Peptide deformylase and a nanobody: a residue-by-residue design review

The target was bacterial peptide deformylase, and the binder was a nanobody.

Target sequence, peptide deformylase: MRGLVVLTIVKYPESVLREKAVPVEKMDKKLDVLINDMADSMYENDGVGLAAPQVGISKQVIVLDIGHGLRSLYNPEIIEKSDEEESMEEGCLSLPEILVHVSRPSRIVVRGRNEYDKLVQVEAEGLLARVLQHEIDHLNGLLIVDFASSVARSFLKSKLKKLEKNL
Starting nanobody: QVQLQESGGGLVQPGGSLRLSCAASGFTSSILAMRWYRQAPGEEREFVAFIEVSSGYTNYADSVKGRFTISRDNGKNTLYLQMNSLKPEDTAVYFCVATVSSLQLSWGQGTQVTVSS

In silico complex, binder last:
Amino acid sequence: MRGLVVLTIVKYPESVLREKAVPVEKMDKKLDVLINDMADSMYENDGVGLAAPQVGISKQVIVLDIGHGLRSLYNPEIIEKSDEEESMEEGCLSLPEILVHVSRPSRIVVRGRNEYDKLVQVEAEGLLARVLQHEIDHLNGLLIVDFASSVARSFLKSKLKKLEKNL
Amino acid sequence: QVQLQESGGGLVQPGGSLRLSCAASGFTSSILAMRWYRQAPGEEREFVAFIEVSSGYTNYADSVKGRFTISRDNGKNTLYLQMNSLKPEDTAVYFCVATVSSLQLSWGQGTQVTVSS
């Protein structure tokens, strides 16, 4: 009987969140275990997406579930972006109690490999496009606070300082 | 912050019907999608049905397709699950869940559905 594994969610300002994640070279059992552990951790934390850097692993792996079941991608790359953008309020498991309005392309195409090691292209809009871009940003060391307006940054300063204190 | 409250659960005979309701309150304009999950004792939570607010797109678990219908009443911020042709294996606690703009889930407390003769 497989026990539940809930990985520790890495929090700002941990350095792994700012690293450029390393590509996965091959599909193997360790990758399978990672994907399952990330999915379990995402669900237990009420998230709709999770990237491997958020669990301390600097690899290009993401999982998500916007309501259609679990999806996973490794080595994802955004290959198309619409000129049209949409602003939405986003949160992040690695930034507790922080919400940021982030403007992003409303439609994208992502290329990557799925959990069956098949190369896939995902044409995404709406919530799927939003979550994919959020998770891929983590693979590039980007956090939602990087997109905050100057006004929003001034309100976030005390919350960010609180997170920076190792209490 | 979004609060969700389920109602409409109960005891029903096999072949019967129930309609679950989920009333949303609080910052309901943040709701992007809604879904139903269920959990039987000793089992993992199971996806049942999904609806995306802006598009109206719906999706269902294979085990309930053709029997269950998810819908929304925009005027009352209420999510529904019409459950027809109920079977003993549909016995579970049913949870209403919302995906909010913060890309996190907000859960209701659940309502018990029991299908037995």

The structures and the binding verdicts alike were computed, the verdicts from how the modelled interfaces scored, and nothing here was measured.

As a result of L32R, in CDR1 of the starting nanobody, predicted affinity held about level, so the starting design remained the incumbent. L32 had made only slight contact with the target's M88 and L127. R32 lay against M88 instead. The long carbon chain of arginine can rest on a methionine, which may be why the charge did no visible harm, but the swap brought no predicted gain either.

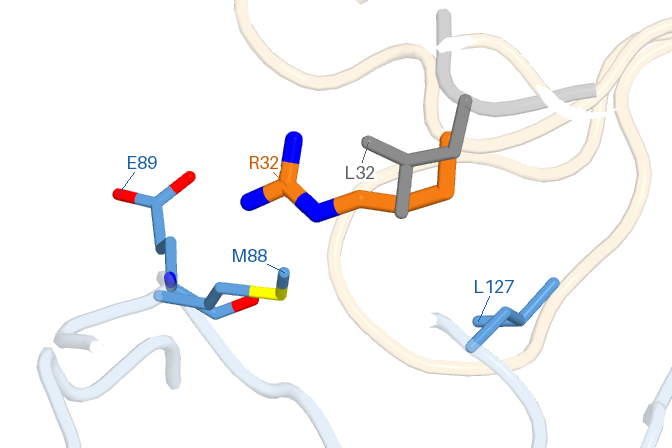
Close-up of L32R, with the old side chain in gray, the new one in orange and target residues M88, E89 and L127 in blue. Here and below, any dashes link polar atoms that lie close in one sampled model; the text follows the consensus of the predictions, so the two can differ.

L32N in CDR1 and F50D in CDR2, made together, left the nanobody a weaker binder by prediction, and the incumbent stayed. F50 had rested its aromatic ring on the target's I66 and H68, while L32 only grazed M88 and L127. Neither new side chain was placed reliably by the model, so its contacts can't be read. Replacing an aromatic and a hydrophobic residue with two polar ones probably cost nonpolar contact, but the pair can't show which swap mattered more.

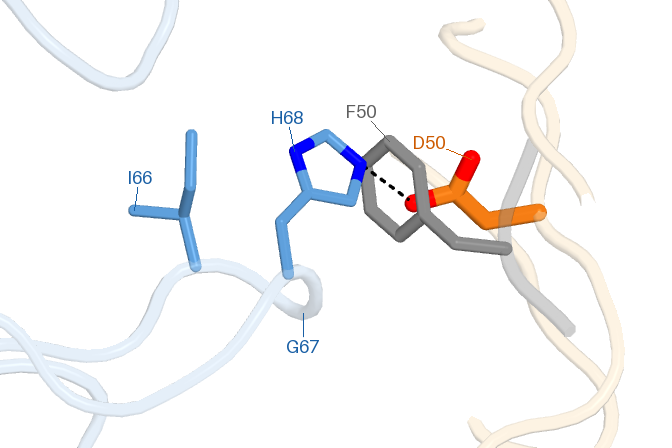
Close-up of F50D, with target residues I66, G67 and H68.

Following A33G in CDR1 and S55T in CDR2, the modelled complex showed improved binding, and this mutant became the incumbent. Neither position explains that directly: A33 had only brushed the target's L127, G33 held no lasting contact, and residue 55 had none before or after. The changes appeared nearby, where the binder's L32 now lay against L127 and the R35 side chain hydrogen-bonded to the backbone of the target's D65. The two swaps may have let CDR1 settle differently, but their shares can't be separated.

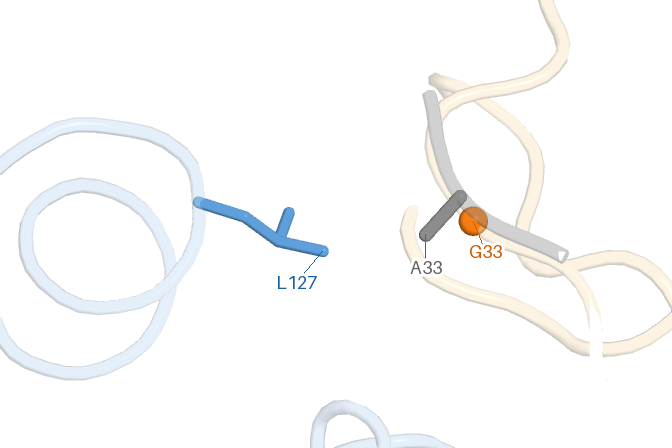
Close-up of A33G, with target residue L127.

Tried R35L in CDR1 with T99L in CDR3; binding to the target dropped sharply, per model, and the incumbent was kept. The side chain of R35 had hydrogen-bonded to the backbone of the target's D65 and I66 and rested on G67. L35 could only graze G67. L99, meanwhile, reached more of the target than T99 had, touching V48 and I66 as well as L127. The extra hydrophobic contact evidently didn't make up the difference, and the likeliest reason is that leucine can't replace arginine's hydrogen bonds.

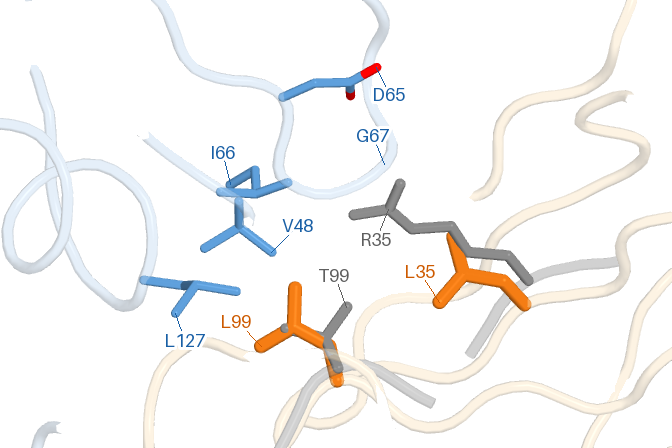
Close-up of T99L and R35L, with target residues V48, D65, I66, G67 and L127.

Relative to the incumbent, Y57D in CDR2 seemed to favor complex formation with the target, and by a large predicted margin; it was carried forward. Y57 had lain against the target's H68, and D57 scarcely met it, so the gain didn't come from contact at position 57 itself. Elsewhere, L32 now also touched M88, the E52 side chain hydrogen-bonded to the backbone of L127, and the N59 side chain did the same to the backbone of G67. Aspartate is much smaller than tyrosine, which may have given these neighbors room. As this was a single swap, the predicted gain belongs to it alone.

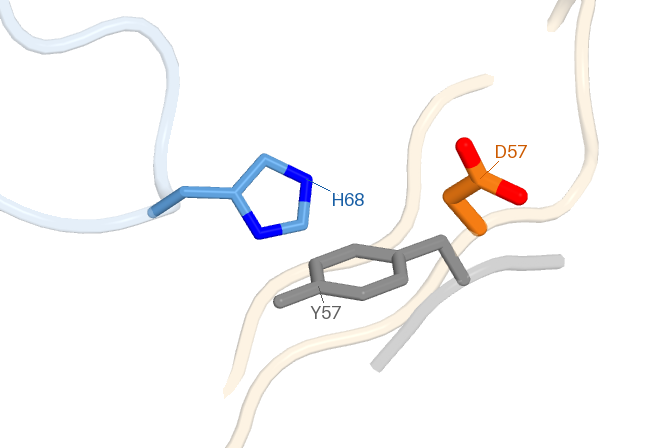
Close-up of Y57D, with target residue H68.

As a result of L32K in CDR1 and T58A in CDR2, predicted affinity decreased by a wide margin, and the incumbent stood. K32 still touched the target's M88 and L127, as L32 had, and A58 gave up only a faint contact with H68. R35 even regained contact with G67, and S101 met M88. The contact list therefore doesn't account for the fall. One possibility is that lysine's charge sat poorly between two hydrophobic side chains, a cost that L32R may have escaped because L32 was hardly engaged at that stage.

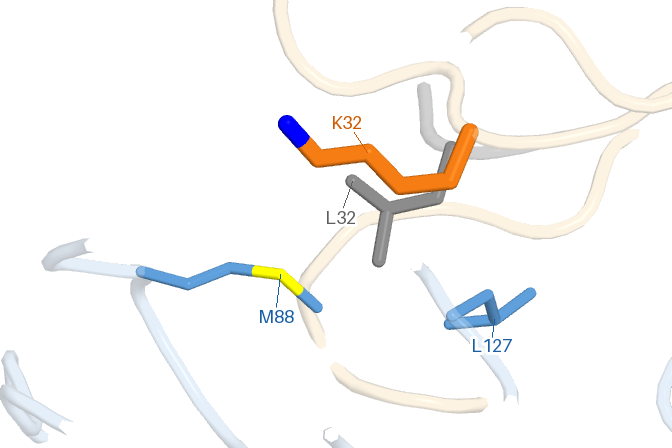
Close-up of L32K, with target residues M88 and L127.

R35K in CDR1 and D57K in CDR2 left the nanobody a much weaker binder, as predicted, and were not kept. K35 hydrogen-bonded to the backbone of the target's I66 but lost the link to D65 that R35 had made. K57 formed a salt bridge with the target's E125, where D57 had done little more than graze H68. The S101 side chain also lost its hydrogen bond to the backbone of E89, though its own backbone paired with G91 instead. A new salt bridge evidently wasn't enough, perhaps because lysine has fewer hydrogen-bonding groups than arginine, but the two swaps weren't tested apart.

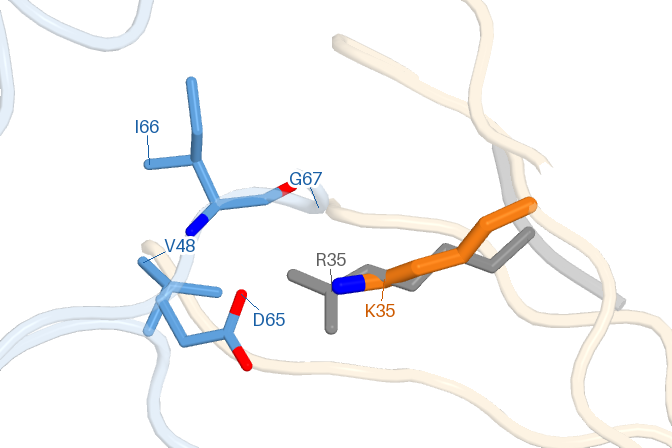
Close-up of R35K, with target residues V48, D65, I66 and G67.

Following M34N in CDR1 and V100L in CDR3, the modelled complex showed improved binding, and the pair joined the incumbent. Neither residue met the target, before or after. The nearby shifts were small and mixed: L103 gained contact with the target's V48, while S101 no longer rested on E89. Those contacts don't explain the improvement, and the credit can't be divided between the two swaps.

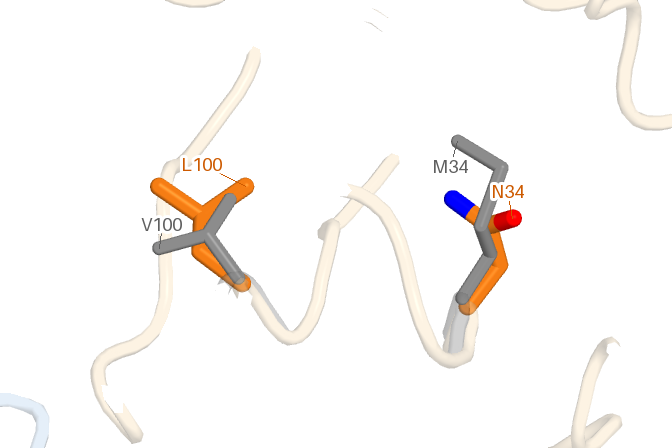
Close-up of M34N and V100L, with no target residue close enough to be drawn.

Tried L32M in CDR1 and E52Y in CDR2; binding to the target fell a long way, per model, and the incumbent held. M32 met the same two target residues as L32, M88 and L127. Y52 touched I66, H68 and L127, more of the surface than E52 had, but the side-chain hydrogen bond from E52 to the backbone of L127 was gone, and T99 came away from L127. Losing that hydrogen bond is a plausible cause, though L32M can't be cleared.

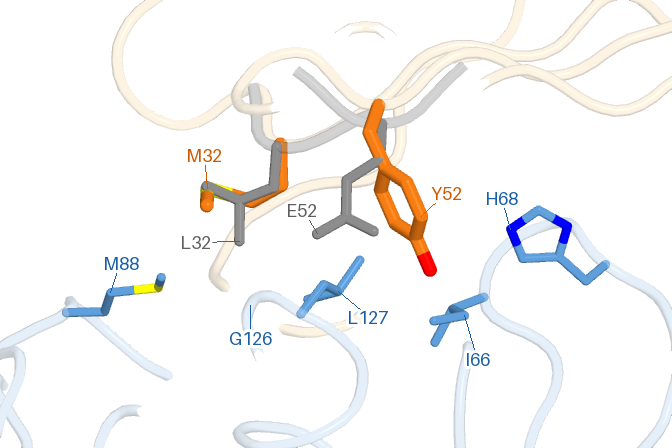
Close-up of E52Y and L32M, with target residues I66, H68, M88, G126 and L127.

Relative to the incumbent, L103D in CDR3 seemed to strongly disfavor complex formation with the target, by prediction, and it was dropped. L103 had nestled against the target's V48 and H134 while its backbone hydrogen-bonded to that of V48. D103 kept the backbone bond and the V48 contact but lost H134, and its negative charge came close to the target's E90 and E135. S102 also lost its backbone pairing with G91. Repulsion between like charges is the likely reason, and here a single swap was responsible.

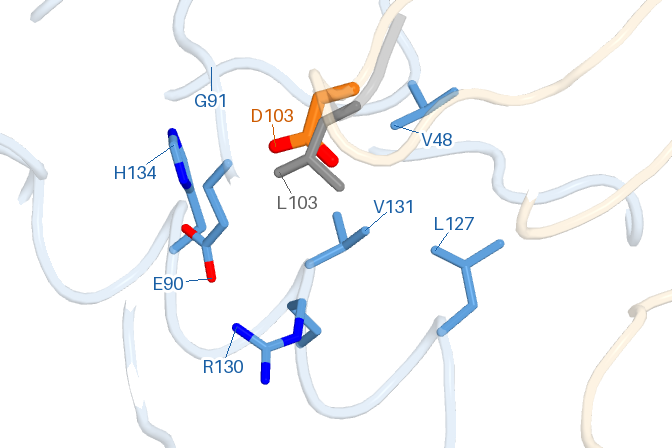
Close-up of L103D, with target residues V48, E90, G91, L127, R130, V131 and H134.

As a result of N59D in CDR2 and S101P in CDR3, affinity was predicted to decrease greatly, so the incumbent remained. The N59 side chain had hydrogen-bonded to the backbone of the target's G67; D59 bonded to H68 instead. S101 had bonded through its side chain to the backbone of E89, which proline, having no hydroxyl, could only touch. Q104 gained contacts with N45 and D46, and T55 with E125, but S102 lost its backbone bond to G91. The lost hydrogen bonds probably outweighed the new contacts, with the blame shared between the swaps.

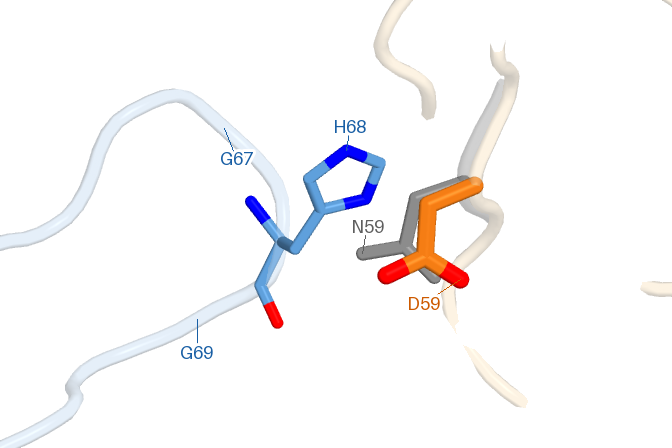
Close-up of N59D, with target residues G67, H68 and G69.

S102L and L105I, both in CDR3, left the nanobody a far weaker binder in the model, and the incumbent was unchanged. S102 had paired backbone to backbone with the target's G91. L105 had done so with D46, while its side chain covered D46 and V48. The model placed neither replacement reliably, so the contacts offer no dependable reason, even though isoleucine is as hydrophobic as leucine.

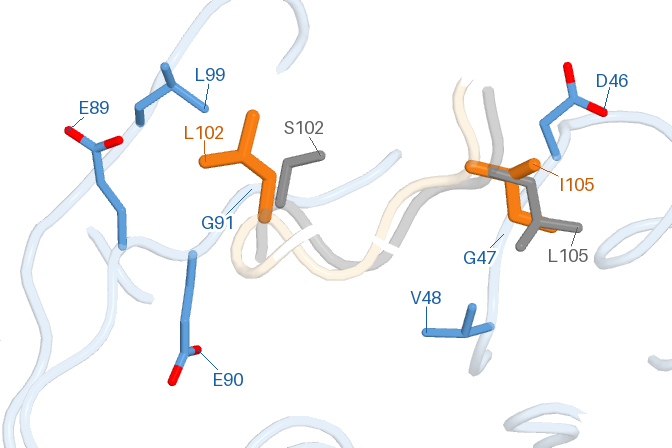
Close-up of S102L and L105I, with target residues D46, G47, V48, E89, E90, G91 and L99.

Following E52M and N59K, both in CDR2, the complex showed badly impaired binding, by prediction, and the incumbent stayed. M52 held no lasting contact, whereas E52 had hydrogen-bonded to the backbone of the target's L127 and rested on that residue. K59 still lay against H68 but lost the bond from N59 to the backbone of G67. T99 also came away from L127. The loss of two side-chain hydrogen bonds fits the result, though not which loss weighed more.

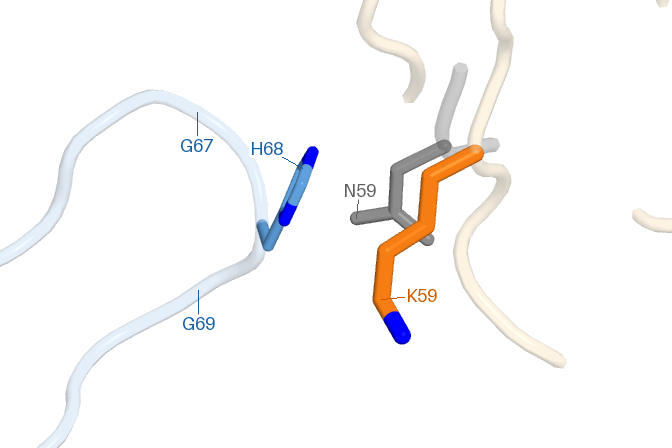
Close-up of N59K, with target residues G67, H68 and G69.

Tried L32V in CDR1 with L103V in CDR3; binding to the target dropped heavily, per model, and neither swap was kept. V32 still met the target's M88 and L127. V103 kept its backbone bond to V48 and its contact there but no longer reached H134, and T99 lost L127, while S101 gained M88. Valine is shorter than leucine, which probably explains the gap at H134, but the pair leaves each swap's share open.

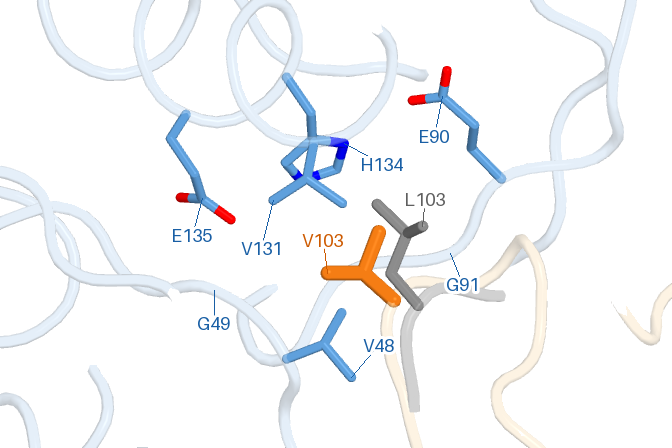
Close-up of L103V, with target residues V48, G49, E90, G91, V131, H134 and E135.

Relative to the incumbent, T99E and S102A, both in CDR3, seemed to disfavor complex formation with the target, by a plain margin in the prediction. E99 still lay against the target's L127, as T99 had. A102 kept the backbone bond to G91 and added one to E89, as a swap that alters only the side chain can allow. The contacts alone don't explain the drop; a charged glutamate against hydrophobic L127 may have been the poorer fit.

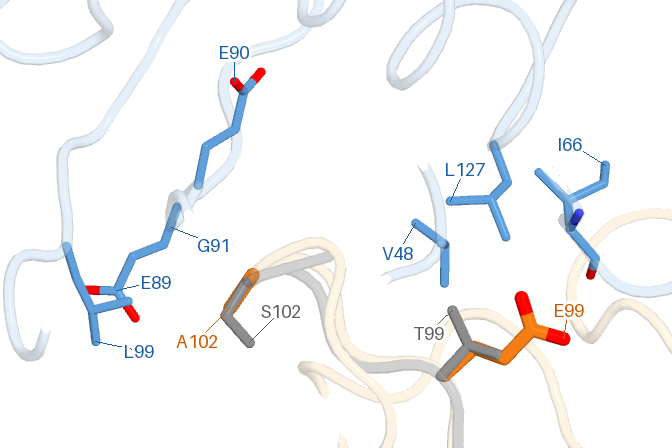
Close-up of S102A and T99E, with target residues V48, I66, E89, E90, G91, L99 and L127.

The best design was therefore the starting nanobody with A33G, M34N, S55T, Y57D and V100L, predicted to bind far better than the start.

Final nanobody: QVQLQESGGGLVQPGGSLRLSCAASGFTSSILGNRWYRQAPGEEREFVAFIEVSTGDTNYADSVKGRFTISRDNGKNTLYLQMNSLKPEDTAVYFCVATLSSLQLSWGQGTQVTVSS

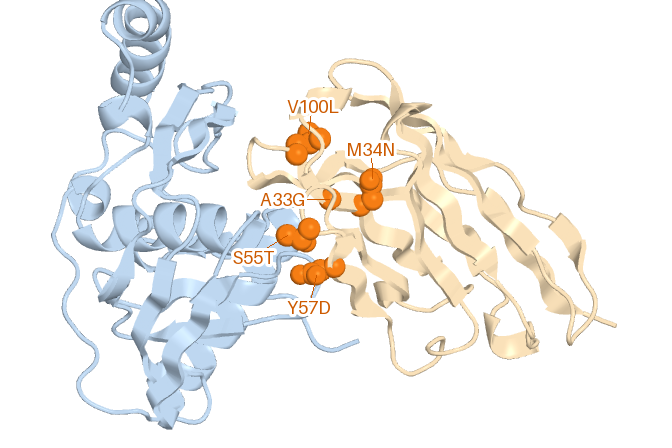
The whole final complex, with the target in pale blue, the binder in pale orange and the side chains that differ from the start as orange spheres.

For this target, the predictions favor a binder that combines snug hydrophobic contacts with side chains able to hydrogen-bond to exposed backbone. The clearest position is L103, which sits against the target's V48 and H134: aspartate alone was heavily penalized, and shorter valine fell far in a pair. Negative charge is best kept away from the target's E90 and E135. L32 suits M88 and L127, and no replacement improved on it, though only arginine was tried alone, and that early on. An aromatic at F50, over I66, G67 and H68, also looks worth keeping, on the evidence of one paired swap.

Around these, the predictions favor polar side chains that reach the target's backbone: R35 to D65, E52 to L127, N59 to G67 and S101 to E89. Every swap at these positions fell far, but always with a partner, so the case for each is good rather than proven. The backbone pairings of S102 with G91 and L105 with D46 deserve similar care, as does small T99 beside L127.

At position 57, small, acidic D57 was favored over tyrosine despite touching less of the target, while lysine fell far alongside R35K. More contact is therefore not a reliable guide: L99, Y52 and K57 all added some in mutants that fared much worse. Finally, the paired swaps at 33 and 55, and at 34 and 100, helped in the model with little or no direct contact, so positions behind the interface merit testing too, ideally one at a time.